User: The target is Thiol:disulfide interchange protein DsbD N-terminal domain-containing protein, from Bacteroidota.

Target sequence: MKMKKLTLIGLLVLGFQLLSQAQIKDPIVWTFAAVKTSYKHTYDIQMTAVIPKPWHIYSQSQGPGGPLPTKISFNTNPLVTVLGKPAEKGSMKEIKDEIFNIKVKLMSGTVVYTQRIKLQDDYKTNISGTIQYLVCDDKQCLPPAKKTFSVAL

Starting minibinder: DEEELEEEMEALEERMRRIRAMMFYLASSGGGGNNDDDDAIEDAMYALQYPMQNLKIEYLAIRRKLQ

The predicted pose of the binder on its target:
């Protein structure tokens, strides 16, 4: 009877852990587009996050000591030159972290990241990369997220 | 009850200070210019930031109960 009880308890524990991991998934919805600009061979890569209430992420621009910012990284493509850094537009709220007395910038709602790039000539290619971020509300933070993307030019 | 909550808050503060010290150590170890090392440090920083933020949330919830 010991082995049957241990097997049943093992199955219940495994089932419980599976249910716990399936509870809350990353609620952020990302869309990606390449928008041709008025400059020849130049595109704006728009990376749009829809962040439903009550969730937020952290601005890509944070002071020292704060939570890690949203980070956008582009894979190397020899046909593509990345021009400058992404712009971040959306609802930003600055709060004070009362525990460490630091400023923290939160992003919510619809947030658009825009990266200007230049494509060599009229080649057909993609630009790809990764977005890392932390999703939190007042009750919890979700495990760190990594969103990969690829956009046709 | 109130004393137990205050003890929990103190324990949470100590855990947060330890994580913050680890994050400072990792930040001081970066900057070598090696992309693989920088990526590993960044992943470690995100891994520490996740428990840090959840500890802050728990701390503030307990503090609210004491008010």
């Amino acid at each position: 009877m010991k082995m049957k009880k241990l097997t049943l308890i093992g199955l219940l524990v495994l089932g419980f852990q599976l249910l716990s991991q399936a509870q809350i998934k990353d609620p952020i919805v990302w869309t990606f587009a390449a928008v041709k600009t008025s400059y020849k061979h130049t595109y704006d890569i728009q990376m749009t996050a829809v962040i439903p209430k009550p969730w937020h992420i952290y601005s890509q621009s944070q002071g020292p000591g704060g939570p890690l910012p949203t980070k956008i990284s582009f894979n190397t493509n020899p046909l593509v030159t990345v021009l400058g850094k992404p712009a971040e537009k959306g609802s930003m709220k600055e709060i004070k972290d009362e525990i460490f007395n630091i400023k923290v910038k939160l992003m919510s709602g619809t947030v658009v990241y825009t990266q200007r790039i230049k494509l060599q000539d009229d080649y057909k290619t993609n630009i790809s990369g990764t977005i890392q971020y932390l999703v939190c509300d007042d009750k919890q933070c979700l495990p760190p997220a990594k969103k990969t993307f690829s956009v046709a030019l | 009850d109130e004393e137990e909550l205050e003890e929990e808050m103190e324990a949470l503060e100590e855990r947060m200070r330890r994580i913050r010290a680890m994050m400072f150590y990792l930040a001081s170890s970066g900057g070598g210019g090696n992309n693989d090392d920088d990526d590993a440090i960044e992943d470690a920083m995100y891994a520490l930031q996740y428990p840090m933020q959840n500890l802050k949330i728990e701390y503030l919830a307990i503090r609210r109960k004491l008010q």

Advisor: All structures and binding outcomes here are computed, not measured.

User: The first step is E42→Y + Q49→I + N54→L, in the binder's second helix. E42 touches target K71, while Q49 and N54 hydrogen-bond to the target backbone at G66 and C141. Is the predicted effect on affinity positive, negative, or null?

Advisor: Negative, so the starting design stays. No reliable pose emerges. Hydrophobic side chains cannot make those hydrogen bonds, which may contribute.

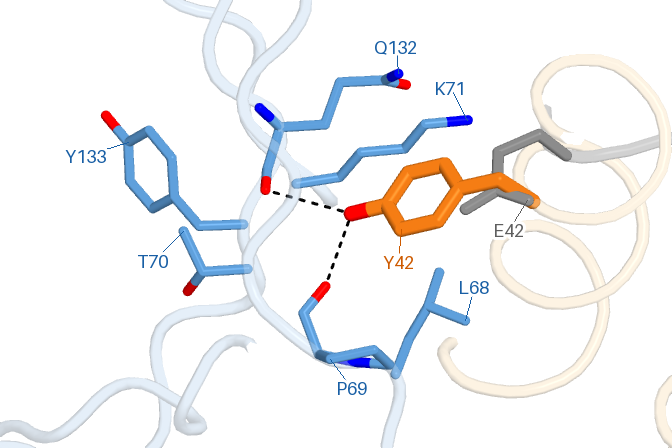
E42→Y near target K71 and Q132, with the old side chain gray, the new one orange and target residues blue. Throughout, dashed lines are the polar contacts of just the one model drawn; a bond that most other predictions lack is treated as absent in the text.

User: Binder E42 touches target K71, D43 hydrogen-bonds to target Q132, and Y50 lies against target L134 and C141 through P144. Is predicted binding weaker or stronger with E42→D + D43→S + Y50→R?

Advisor: Weaker. The pose is uncertain, but charged arginine may suit that largely nonpolar patch poorly.

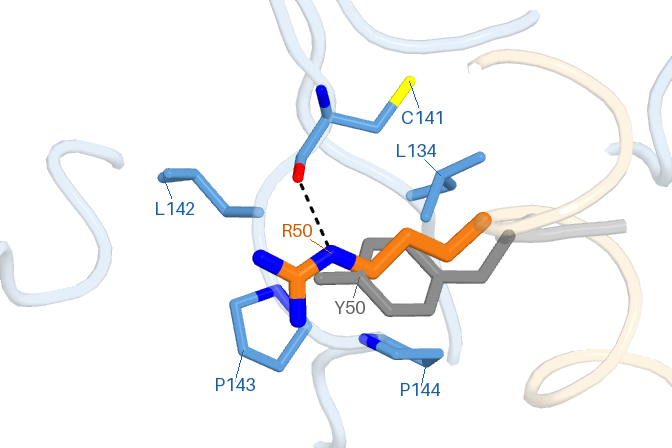
Y50→R beside target L134 and C141 through P144.

User: Would N54→S alone, replacing the amide bonded to target C141, make modelled binding worse or better?

Advisor: Worse. Its placement is unresolved, though serine may be too short to reach that backbone.

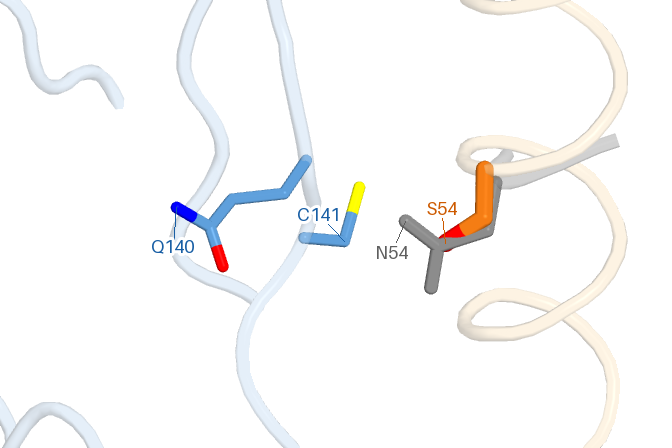
N54→S beside target Q140 and C141.

User: R20, in the binder's first helix, rests against target F100. True or false: R20→G changes predicted binding very little.

Advisor: False; it deteriorates, with no dependable pose. Glycine removes the contacting side chain and may also loosen the helix.

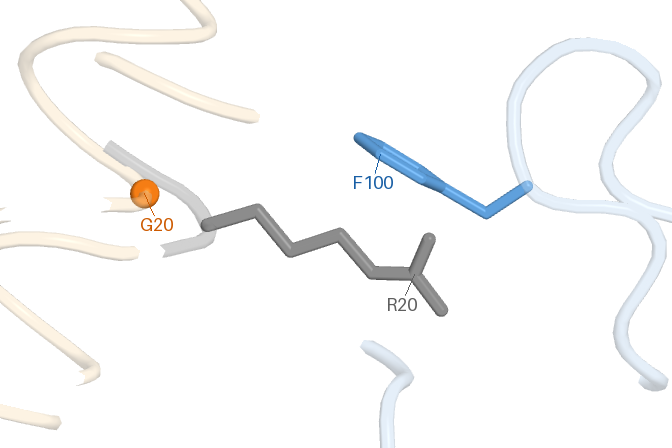
R20→G beside target F100.

User: Binder L60, in the second helix, only grazes target E98. What is the expected effect of L60→Y on affinity?

Advisor: Negative. The model cannot place this variant confidently, and that marginal contact doesn't explain the loss.

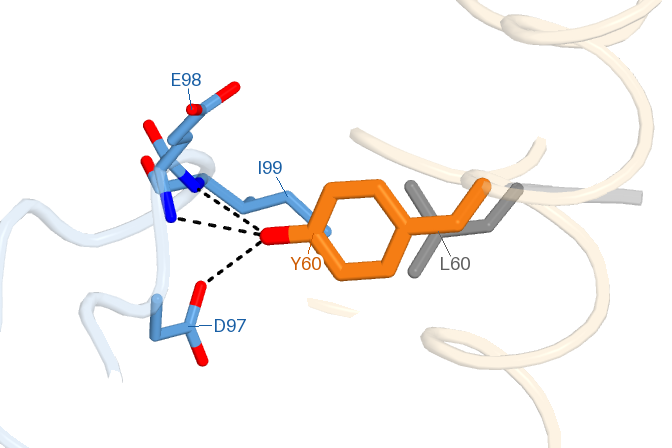
L60→Y near target D97, E98 and I99.

User: Binder Y46 contacts target L68, Y133 and P144 and bonds to the target backbone at P69 and Q132. Binder Q53 and N54 both meet target C141. Weaker or stronger with Y46→L + Q53→L + N54→M?

Advisor: Much weaker, by prediction, with no trustworthy pose. Losing an aromatic ring along with backbone hydrogen bonds is a plausible cause.

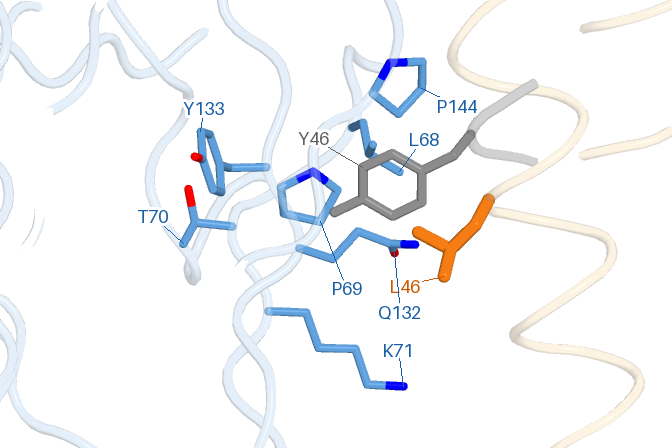
Y46→L among target L68, P69, Q132 and P144.

User: Binder M16, in the first helix, leans on target I99. Would M16→F make modelled binding worse or better?

Advisor: Worse. The new contacts are uncertain, but a rigid ring may fit less easily than flexible methionine.

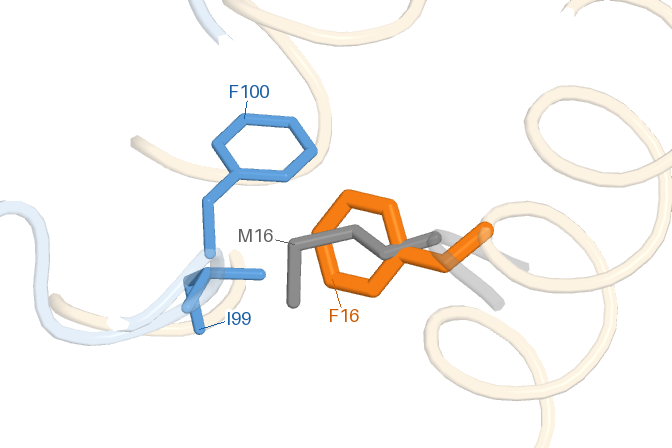
M16→F beside target I99 and F100.

User: R20→E + D43→E + Y46→I alters the binder's contacts with target F100, Q132 and the L68 patch. True or false: predicted binding hardly changes.

Advisor: False; it deteriorates sharply, and the starting design still stands. No clear pose emerges. Both large losses so far remove the ring at binder position 46, suggesting it matters, though neither isolates it.

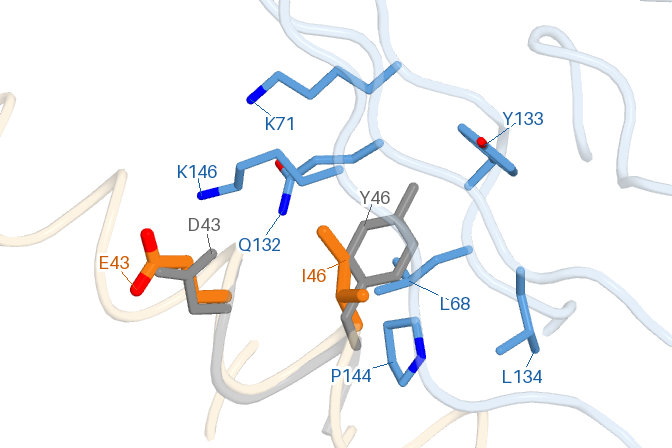
Y46→I + D43→E near target L68, Q132 and K146, with the variant laid onto the earlier pose.

User: Binder Y46 and Y50 cover neighbouring target patches around L68 and L142. Is the predicted effect of Y46→W + Y50→W positive, negative, or null?

Advisor: Strongly positive, making this the best design so far. W46 gives up tyrosine's hydrogen bonds but adds target L134. W50 keeps its packing and bonds to the target backbone at C141 and L142. Binder M23 and F24 now reach target L68 and G65, although binder D43 loses its bond. The larger rings probably cover this nonpolar surface better, but neither earns the credit alone.

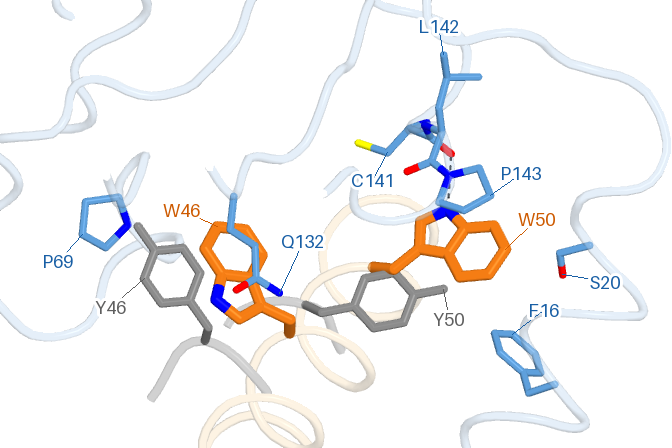
Y46→W + Y50→W near target P69, Q132, C141 and L142.

User: Binder W46 now spans target L68, Q132, Y133, L134 and P144. Is predicted binding weaker or stronger with W46→F?

Advisor: Weaker, so tryptophan stays. Phenylalanine misses target L134, and binder M23 leaves target L68. Binder D43 regains its bond, but that apparently cannot make up for a smaller ring.

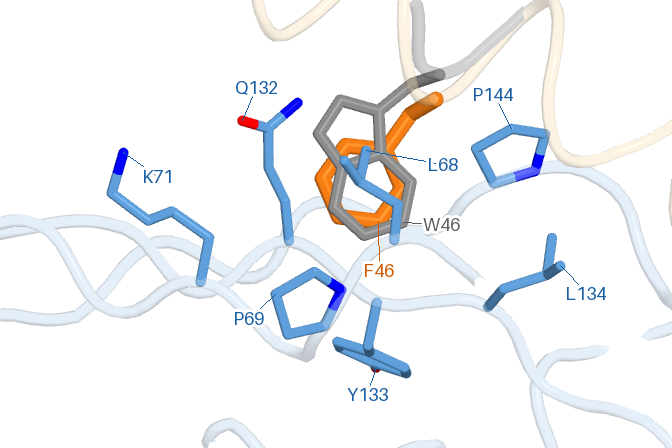
W46→F among target L68, Q132, L134 and P144.

User: Binder W50 lies along target L134 and C141 through P144, bonding to the backbone. Would W50→I make modelled binding worse or better?

Advisor: Far worse. Isoleucine reaches only target P144, and binder N54 stops packing against target C141. This loop seems to favor tryptophan's broad face and hydrogen-bond donor over a small hydrophobic group.

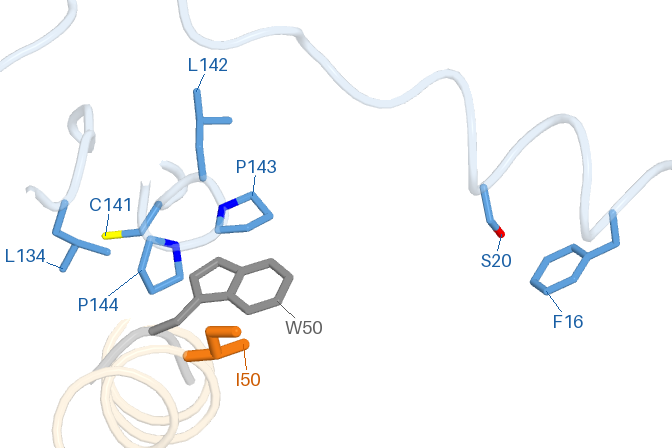
W50→I beside target L134 and C141 through P144.

User: Binder E42 and K56 now form salt bridges with target K71 and D97. True or false: E42→D + K56→L changes predicted binding very little.

Advisor: False; it deteriorates. D42 keeps its bridge and bonds to target Q132, while L56 touches target I99 but loses D97. The missing charge pair is the likeliest cost.

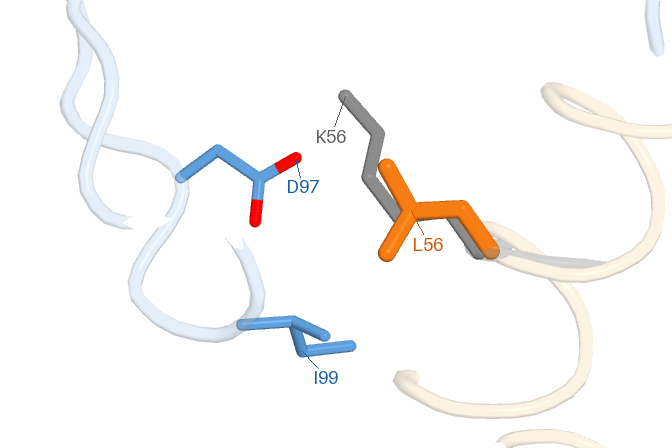
K56→L beside target D97 and I99.

User: Binder E42 pairs with target K71, A47 has no lasting contact, and M52 touches target F100. What is the predicted effect of E42→V + A47→Q + M52→K?

Advisor: Positive, and all three are carried forward. V42 only brushes target K71 and Q132, Q47 grazes target P144, and K52 has no stable partner. Binder E13 gains contact with target I99, but these contacts don't clearly explain the improvement.

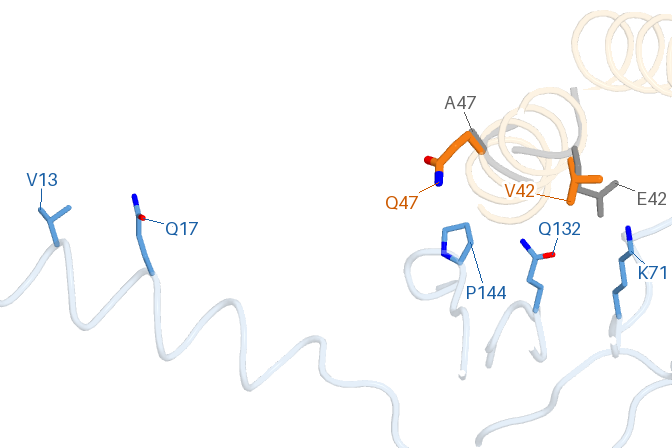
E42→V + A47→Q near target K71, Q132 and P144.

User: Binder V42 and Q47 make those light contacts, and M45 sits against target L68. Weaker or stronger with V42→N + M45→V + Q47→L?

Advisor: Weaker in the prediction, so these are dropped. N42 bonds to target Q132, V45 retains target L68, and L47 meets target P144. However, binder W46 loses target L134, which may outweigh the gains.

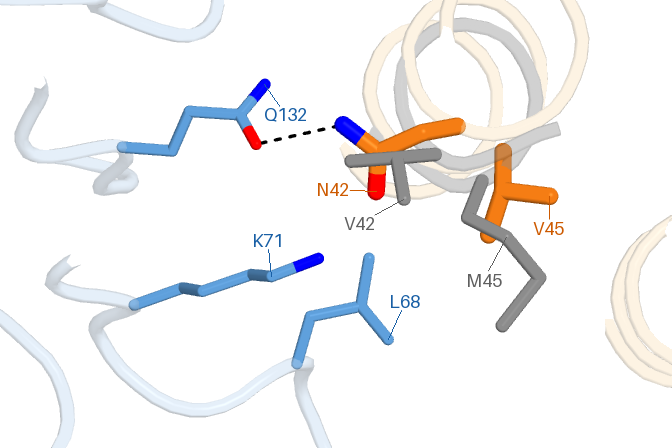
V42→N + M45→V near target L68, K71 and Q132.

User: Binder E13 touches target I99, Q49 now bonds to the backbone of target L68, and R63 pairs with target E98. Would E13→D + Q49→L + R63→K make modelled binding worse or better?

Advisor: Far worse, without a reliable pose. Leucine, like isoleucine earlier, cannot supply position 49's hydrogen bond, though the other mutations may contribute.

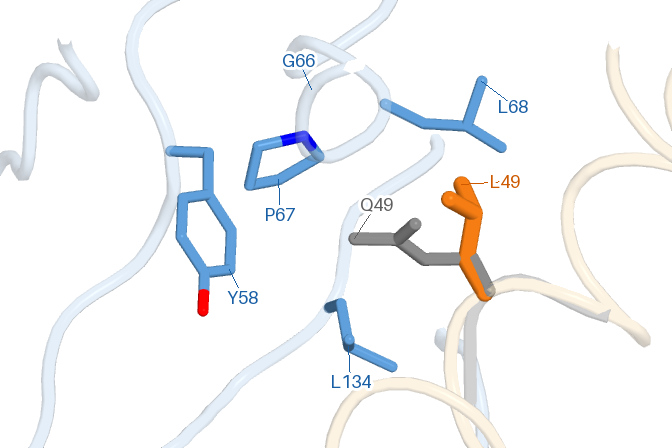
Q49→L near target P67, L68 and L134, with the variant laid onto the earlier pose.

User: Binder V42 skims target K71 and Q132, and I57 rests on target K139 and Q140. True or false: V42→M + I57→Y leaves predicted binding much the same.

Advisor: False; it falls steeply. M42 grazes target K71, while Y57 adds target D138 and a bond to the target backbone at D137. Yet binder E13 and R17 lose their hold on target I99, so the bulkier residues may shift the binder unfavorably.

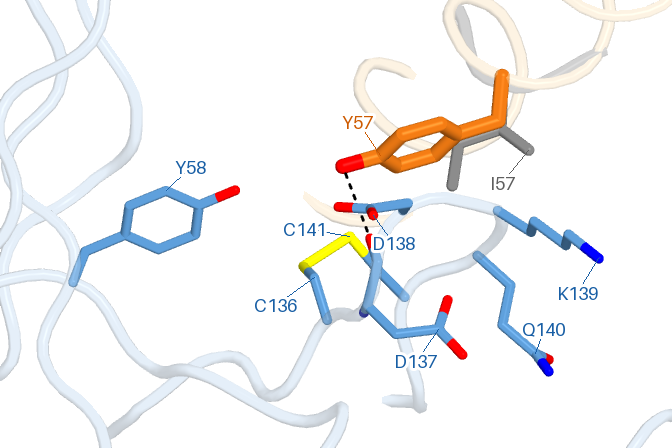
I57→Y near target D137 through Q140, with the old binder laid onto the new pose.

User: Binder Q49 touches target P67, L68 and L134, bonding to L68's backbone. Is the predicted effect of Q49→D positive, negative, or null?

Advisor: Positive, and it is kept. D49 loses target L134 but retains the other contacts and the bond, while binder Q53 gains target P67. The shorter side chain may accept the backbone bond while leaving its neighbour more room.

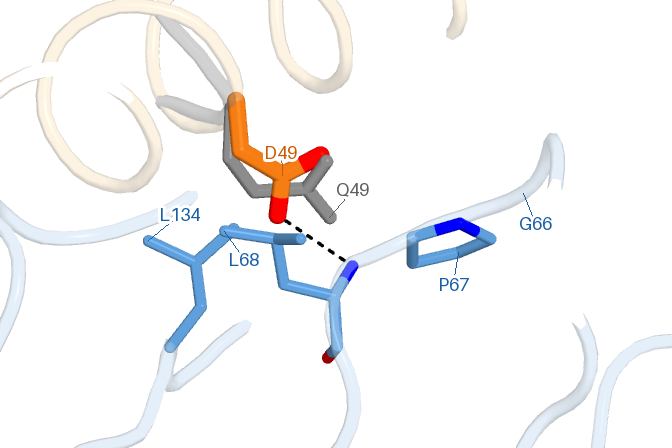
Q49→D near target P67, L68 and L134, with the old binder laid onto the new pose.

User: Which design is best overall?

Advisor: The one carrying E42→V + Y46→W + A47→Q + Q49→D + Y50→W + M52→K. It is predicted to bind far better than the start, with a confidently modelled interface.

Its sequence: DEEELEEEMEALEERMRRIRAMMFYLASSGGGGNNDDDDAIVDAMWQLDWPKQNLKIEYLAIRRKLQ

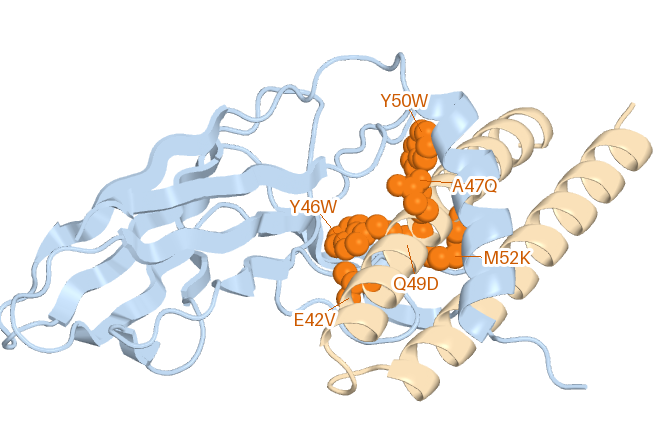
The whole final complex, with the target pale blue, the binder pale orange and the changed side chains as orange spheres.

User: What does this target want from a binder?

Advisor: The predictions favor tryptophans at binder positions 46 and 50, covering target L68, L134 and the C141 to P144 loop. Around them, they favor polar side chains that bond to the target backbone: aspartate at 49 for target L68, and asparagine at 54 for target C141.

They also favor keeping binder M16 and R20 against target I99 and F100, and positive charges at 56 and 63 opposite target D97 and E98, although those charges are never tested alone.

They disfavor smaller side chains at 46 or 50 and aromatic replacements at 16 or 60. Combined mutations also caution against hydrophobic residues at 49 or 54 and tyrosine at 57. An added local contact may not pay if contacts elsewhere are lost.